# Swapping side chains on an antibody against an Enterococcus faecalis protein

The target is a DUF5067 domain-containing protein from Enterococcus faecalis.

Target sequence: MTVPDGVLKITEFQKGTSFDGKPIFYVLFDLTNNTKEAQDVQMLYSSFVSVSQNTGDTTEDLTYGIVNDSPIKDRIDMLNKKVNPGATVQAAYPYEFADETKPVTFTFRDSMFSMGDPIAVEEITIK

Starting antibody Fv, numbered sequentially along its heavy (H:) and light (L:) chains, while target residues take no prefix: VH: EVQLVESGGGLVQPGGSLRLSCAASGYTLGDFDIHWVRQAPGKGLEWIGGIDPKYGETIFSPKFKGRFTISADTSKNTAYLQMNSLRAEDTAVYYCARSPHSRLFPYWGQGTLVTVSS VL: DIQMTQSPSSLSASVGDRVTITCRASSSIFDGYLHWYQQKPGKAPKLLIYSTSKVPSGVPSRFSGSRSGTDFTLTISSLQPEDFATYYCQQSFSGVTFGQGTKVEIK

The predicted pose of the binder on its target:
């Protein structure tokens, strides 16, 4: 996905567990900052992507999944850093499932400050 | 069982230095971040900073950058807070806390009291 | 740089009352980055709520969390004598900032 402020490429999904034993999935991605200033990685990522699940009666927005140790710790730690203008970083965003048995909806936007419709909506089953 | 035990608190003169220890047990120190949080008597919680003990990377609240340093010795399963140029307003209970990767603090030590007084 | 402002600074309530504590962020933060702690006198803080509304194992179900915009709310549905404590919100979105605390006293 390429938008004026950056490039987001989702490369992989992985499963895990939260610090409290709840089911988690990771979104592994490459993120390019095309703005003129260093940007907080997790803020820039979240400006392009929101994630939800339909639980039957409601749509639940998924939140950052809090994990303990992970083989992809370096990618998760990248969320706490800034990406310089023109640079690309490799990161991962953990989410806590609302329902592990159901698909996950990814909603993509060109900015969190955009008042328009999403640029893409994808429903994905995390295996 | 995960435990964190702070030590090294006590009375110190203004302008002095003190090193606090955070001894971890029940897990390997290098696997999680350690943060320091303080609480002046009758006051709220104040974050100082943290360390990734495996790589030695530190972060600090802007208020404490320069006067305080954080280190870790993974061979002793212990993190440290070095405090320099201490002032009366540094009088507080100092806690260490273990964090997963989200700066959430599910595990805290009991705290150690530092009193800065003439 | 995100300030967390709690209200009220203190309150008194009776056992069985519904108690709400509000924490306002100075700028927008995502749900995954707002947490609540309970602290009793002479003790370390205890994690009570994480990610705005999620309850850790071992925390009673009378504790819940929610948000409206930049206002985050901790609710105790039926206050118990053991809930006498000071409550702190904490953001983890940009560094770490605690609210100034809310002291809950039982009448």
């Amino acid at each position: 996905m390429t938008v004026p402020d950056g490039v987001l490429k989702i490369t992989e999904f992985q499963k895990g567990t939260s610090f409290d034993g709840k089911p988690i999935f990771y979104v592994l991605f490459d993120l390019t900052n095309n703005t003129k200033e260093a940007q907080d990685v997790q803020m820039l990522y979240s400006s392009f992507v929101s994630v939800s699940q339909n639980t039957g009666d409601t749509t639940e927005d998924l939140t950052y999944g809090i994990v303990n140790d992970s083989p992809i710790k370096d990618r998760i730690d990248m969320l706490n850093k800034k990406v310089n203008p023109g640079a690309t970083v490799q990161a991962a965003y953990p989410y806590e499932f609302a329902d592990e048995t159901k698909p996950v909806t990814f909603t993509f936007r060109d900015s969190m400050f955009s008042m328009g419709d999403p640029i893409a909506v994808e429903e994905i089953t995390i295996k | 069982e995960v435990q964190l035990v702070e030590s090294g608190g006590g009375l110190v003169q203004p302008g002095g230095s003190l090193r606090l220890s955070c001894a971890a047990s029940g897990y390997t120190l290098g696997d999680f971040d350690i943060h320091w949080v303080r609480q002046a008597p009758g006051k709220g919680l104040e974050w100082i900073g943290g360390i990734d003990p495996k790589y030695g990377e530190t972060i600090f609240s802007p208020k404490f950058k320069g006067r305080f340093t954080i280190s870790a010795d993974t061979s002793k399963n212990t993190a440290y807070l070095q405090m320099n140029s201490l002032r009366a307003e540094d009088t507080a209970v100092y806690y260490c806390a273990r964090s997963p990767h989200s700066r959430l603090f599910p595990y805290w030590g009991q705290g150690t009291l530092v009193t800065v007084s003439s | 740089d995100i300030q967390m402002t709690q209200s009220p600074s203190s309150l008194s309530a009776s056992v069985g009352d519904r108690v709400t504590i509000t924490c306002r962020a100075s700028s927008s933060i995502f749900d995954g980055y707002l947490h609540w702690y309970q602290q009793k006198p002479g003790k370390a803080p205890k994690l009570l709520i994480y990610s705005t509304s999620k309850v850790p194992s071992g925390v009673p179900s009378r504790f819940s969390g929610s948000r409206s915009g930049t206002d985050f709310t901790l609710t105790i549905s039926s206050l118990q004598p053991e809930d006498f404590a000071t409550y702190y919100c904490q953001q983890s979105f940009s560094g770490v900032t605690f609210g100034q605390g809310t002291k809950v006293e039982i009448k």

All structures and outcomes here are computed predictions, with no experiment behind them.

## L:F30→A

Trimming L:F30 in CDR-L1 to alanine is predicted to diminish binding. The phenylalanine rests against S46 on a target helix, and with only a methyl group in its place, the complex cannot be modelled reliably. The ring probably covers surface that alanine cannot reach. The starting design remains the baseline, the best so far and the one on which the next variant is built.

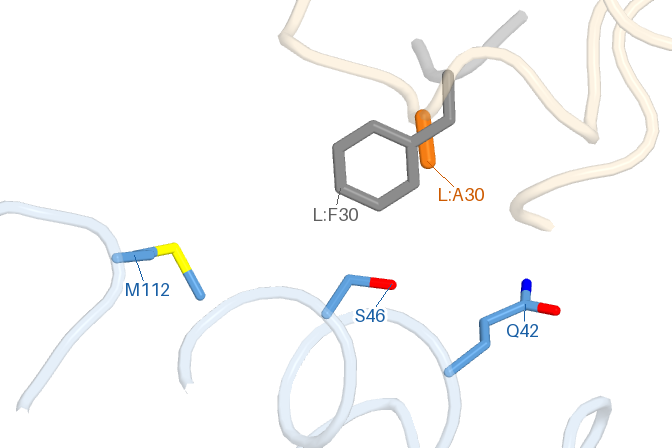
L:F30→A beside Q42, S46 and M112, with the old side chain in gray, the new one in orange and target residues in blue. Only one of the repeated predictions is pictured each time, with dashes for its possible hydrogen bonds; some don't hold up in repeat predictions, and the text doesn't count them.

## H:P106→E

This CDR-H3 swap ranks worse and is dropped. H:P106 lies against F19, an aromatic residue in a target loop, while the glutamate variant has no dependable placement on the target. A negative charge is plausibly a poor neighbor for that nonpolar ring, and losing proline may also loosen the antibody loop.

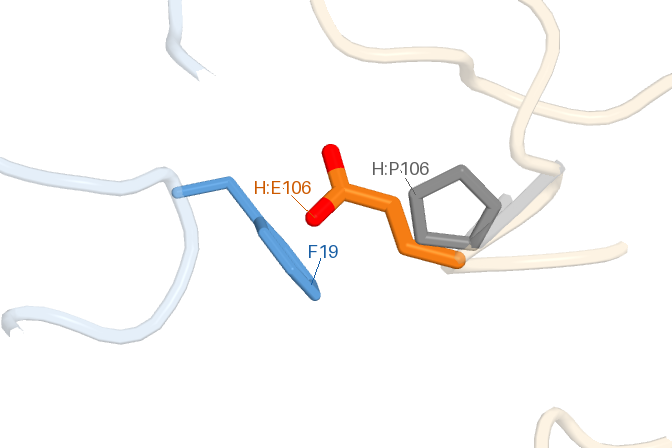
H:P106→E shown with target residue F19.

## H:H101→N

Asparagine at this CDR-H3 position is predicted to boost binding. The histidine hydrogen-bonds to D77 and the backbone of N68, and leans on the helix residues K73 and I76. Asparagine engages the neighboring loop instead. It hydrogen-bonds to Y64 and the backbone of G65 and V67, nestles against Y64, I66 and V67, and uses its own backbone to bond with Y64 and V67.

A compact amide can both donate and accept hydrogen bonds, which likely suits this stretch of accessible backbone. Although H:L104 loses touch with F19, the variant becomes the baseline.

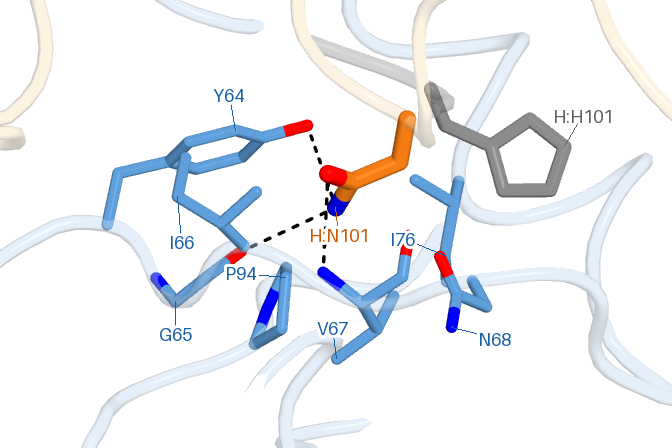
H:H101→N with the target's Y64 to N68 stretch, I76 and P94.

## H:N101→F, L:S51→N and L:P56→N

Together, these swaps are inferior by the score. In the baseline, H:N101 is hydrogen-bonded along the Y64 loop, while in CDR-L2, L:S51 only grazes Y64 and I66, and L:P56 brushes D20. The variant's position on the target is too uncertain to read new contacts from.

Phenylalanine cannot replace the amide's hydrogen bonds, making it the natural suspect, but the light-chain swaps may share the blame. None is kept.

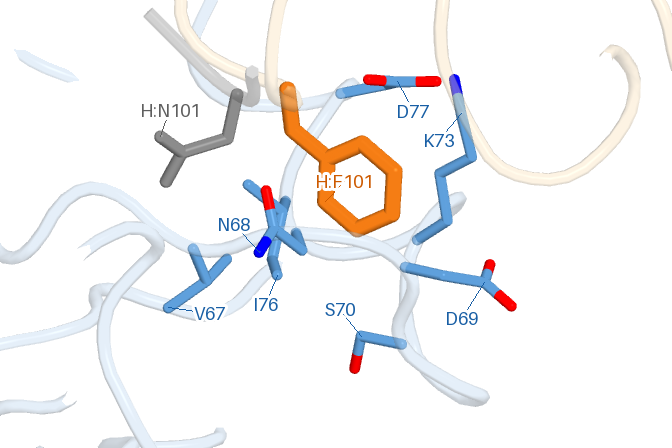
H:N101→F with target residues V67 to S70, K73, I76 and D77.

## H:L104→W, L:Y50→N and L:S57→Y

This combination ranks far worse, so the baseline stands. Each original residue has a job: H:L104 in CDR-H3 sits against I66, the framework residue L:Y50 covers F19 and I66 while hydrogen-bonding to K22 and E96, and L:S57 in CDR-L2 bonds to D20 through both side chain and backbone.

No trustworthy arrangement emerges for the variant. Tryptophan may crowd I66, asparagine lacks the tyrosine's broad face, and a ring at L:57 may be too bulky beside D20. Their separate effects are unknown.

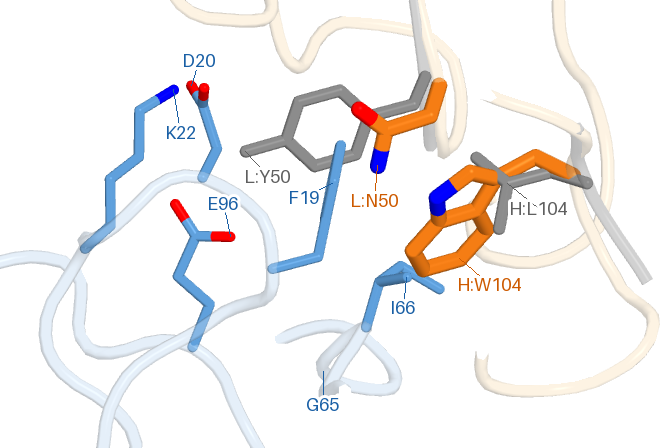
L:Y50→N and H:L104→W laid onto the earlier design's pose, near F19, D20, K22, G65, I66 and E96.

## L:F93→Y

Adding a hydroxyl to this CDR-L3 ring leaves the ranking about the same. Phenylalanine and tyrosine both just skim M43 on a target helix, and the hydroxyl finds no partner on the target. The baseline keeps L:F93.

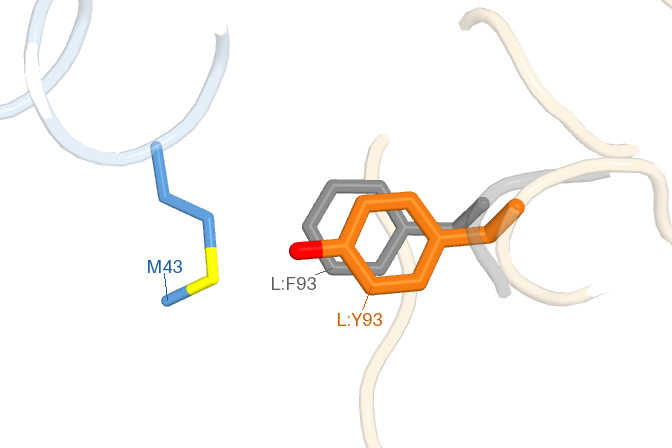
L:F93→Y next to target residue M43.

## L:D31→E

Lengthening this CDR-L1 acid is expected neither to help nor to hurt, and it is not carried forward. Either side chain makes only glancing contact with T63 in a target loop. With the same charge and no new interaction, the extra carbon seems to have little to offer.

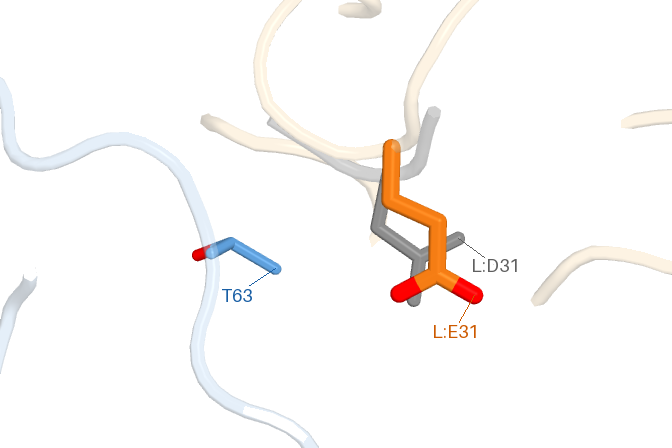
L:D31→E alongside target residue T63.

## L:G32→Y

The tyrosine variant comes out roughly level with the baseline. Glycine at this CDR-L1 position hardly reaches I66, whereas tyrosine hydrogen-bonds to Q42 and lies against Y64. Elsewhere, H:D31 meets S70, H:D33 forms a salt bridge with K73 and H:Y55 settles against D74, while L:Y50 loses its hydrogen bond to E96.

The contacts do not explain why these additions bring no gain, a reminder that a busier interface need not rank better. Glycine stays.

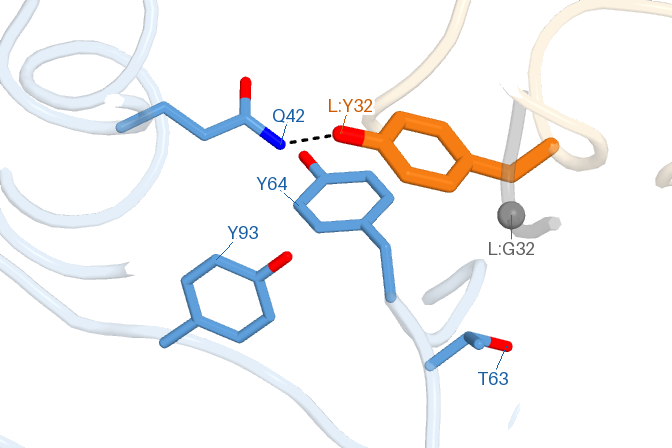
L:G32→Y among target residues Q42, T63, Y64 and Y93.

## L:F30→Y

Tyrosine here makes no appreciable difference to predicted binding. In the current baseline, L:F30 only brushes S46, and the tyrosine rests on nearby M43. Set beside the alanine result, this suggests that the CDR-L1 position benefits from a large ring and is indifferent to the hydroxyl. Phenylalanine is retained.

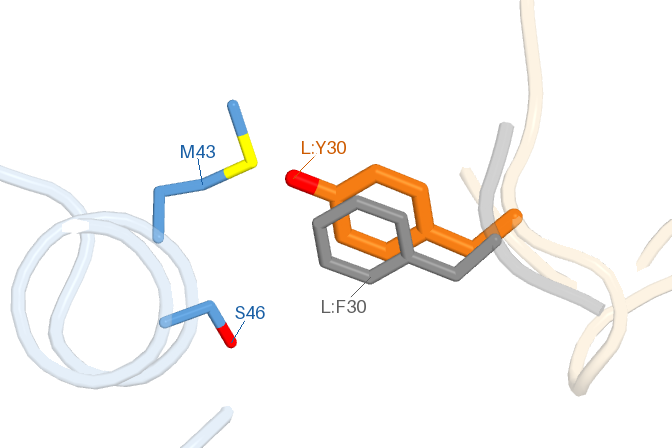
L:F30→Y with target residues M43 and S46.

## H:P100→L

Leucine at this CDR-H3 position is predicted to boost binding by a large margin. Proline contacts I66 alone, but the longer, branched leucine reaches both I66 and F19, spanning nonpolar side chains from separate target loops. H:L104 also regains F19, while H:P106 slips off it, L:Y50 leaves I66, and H:N101 gives up its backbone-to-backbone bond with V67.

The H:D33 salt bridge to K73 and the H:Y55 contact with D74 appear too, but both also arise with L:G32→Y, which brings no benefit. Better filling of the hydrophobic patch is therefore the likelier explanation. This variant is the new baseline.

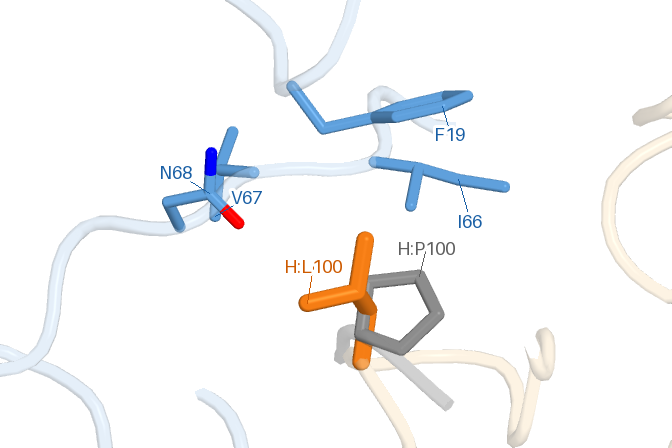
H:P100→L with target residues F19, I66, V67 and N68.

## H:D52→M, L:V55→E and L:S57→N

These swaps are expected to hurt considerably, and all are discarded. H:D52 in CDR-H2 forms a salt bridge with K73, despite sitting near the like-charged D77, whereas methionine makes no lasting contact. In CDR-L2, L:V55 only skims D20, and its glutamate replacement bonds to K22 through the backbone. L:N57 rests on D20 and bonds to its backbone, replacing the serine's hydrogen bonds.

H:N101 and L:Y33 pick up contacts, but H:Y55 loses D74, H:L104 loses F19 and L:F30 loses Q42. The missing salt bridge and an added acid near D20 are both plausible costs, though neither is tested alone.

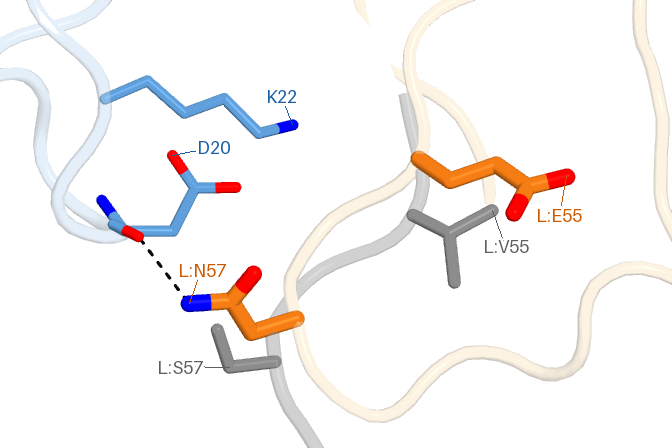
L:S57→N and L:V55→E beside target residues D20 and K22.

## L:F93→Y alongside H:L100

On the leucine-bearing baseline, this CDR-L3 swap again ranks about the same. Both rings now sit properly against M43, and in the variant L:Y33 gains a hydrogen bond to N80. The methionine seems equally content with either aromatic partner, and L:F93 stays.

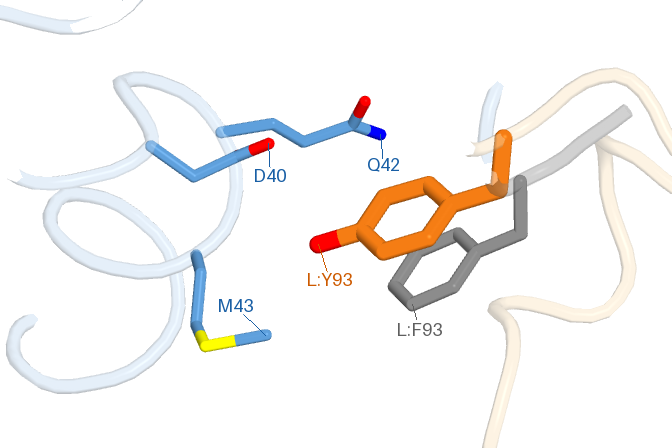
L:F93→Y with target residues D40, Q42 and M43.

## H:G30→A, L:V55→L and L:S92→G

This trio is superior by the score and becomes the baseline. Neither H:30 in CDR-H1 nor L:92 in CDR-L3 touches the target consistently, before or after, and leucine at L:55 in CDR-L2 brushes D20 as lightly as valine does.

The contacts leave the gain unexplained. Altered loop flexibility or packing within the antibody could be responsible, but no single swap can take the credit.

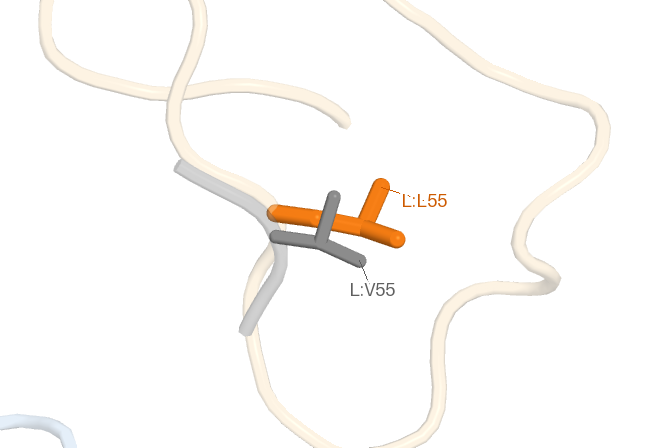
L:V55→L, with no target residue close enough to be drawn.

## L:S51→V

Predicted binding is essentially unchanged by this CDR-L2 swap. Serine only grazes I66, while valine makes a real nonpolar contact with it. At the same time, neighboring L:Y50 loses both its packing and its hydrogen bond with D20, so the gain and loss may cancel. The baseline keeps serine.

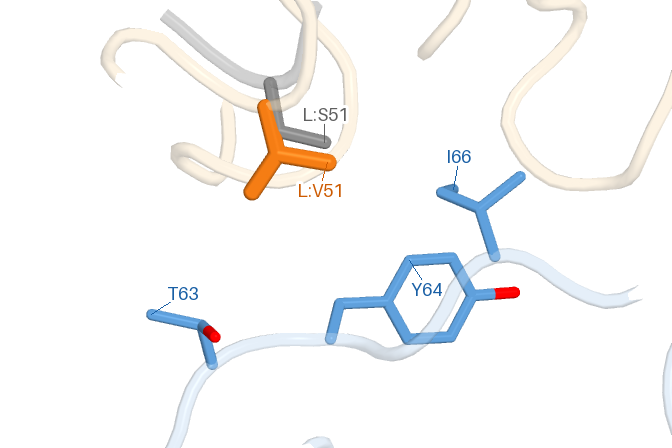
L:S51→V near target residues T63, Y64 and I66.

## The final design

The best design overall carries H:G30→A, H:P100→L, H:H101→N, L:V55→L and L:S92→G. It ranks far better than the start, and its interface is predicted with confidence.

Final sequence: VH: EVQLVESGGGLVQPGGSLRLSCAASGYTLADFDIHWVRQAPGKGLEWIGGIDPKYGETIFSPKFKGRFTISADTSKNTAYLQMNSLRAEDTAVYYCARSLNSRLFPYWGQGTLVTVSS VL: DIQMTQSPSSLSASVGDRVTITCRASSSIFDGYLHWYQQKPGKAPKLLIYSTSKLPSGVPSRFSGSRSGTDFTLTISSLQPEDFATYYCQQGFSGVTFGQGTKVEIK

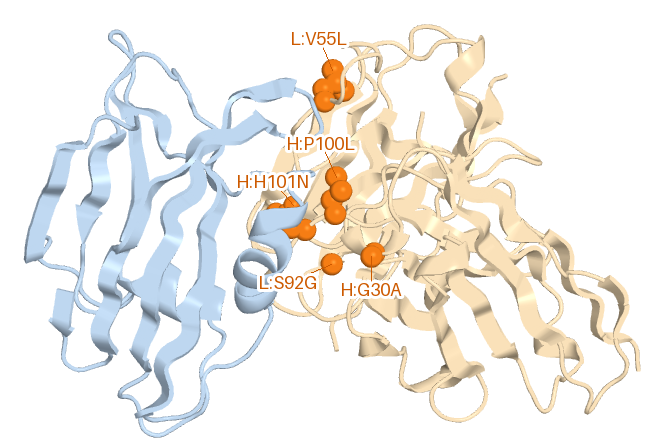
The whole final complex, with the target in pale blue, the binder in pale orange and side chains that differ from the start as orange spheres.

## What this target wants from a binder

The predictions favor nonpolar cover for F19 and I66. H:L100 and H:L104 span both residues, with L:L47 and L:Y50 adding to the contact on F19. Next door, they favor a small amide at H:101 that can hydrogen-bond to Y64 and the backbone of G65 and V67.

Around that center, the modelled interface uses aromatic rings at L:30, L:33 and L:93 against the region of Q42, M43 and S46, with tyrosine about as good as phenylalanine at L:30 and L:93. H:D33 and H:D52 pair with K73, L:K54 pairs with E96, and L:S57 and L:Y50 hydrogen-bond to D20. These polar pairings look worth preserving, though none is tested in isolation.

The predictions argue against shrinking L:30 to alanine or placing an acid at H:106 beside F19. More tentatively, since the evidence comes from combined swaps, they discourage large rings at H:101, H:104 and L:57, and giving up L:Y50 or H:D52. Extra contacts from L:32 or L:51 bring no predicted benefit on their own.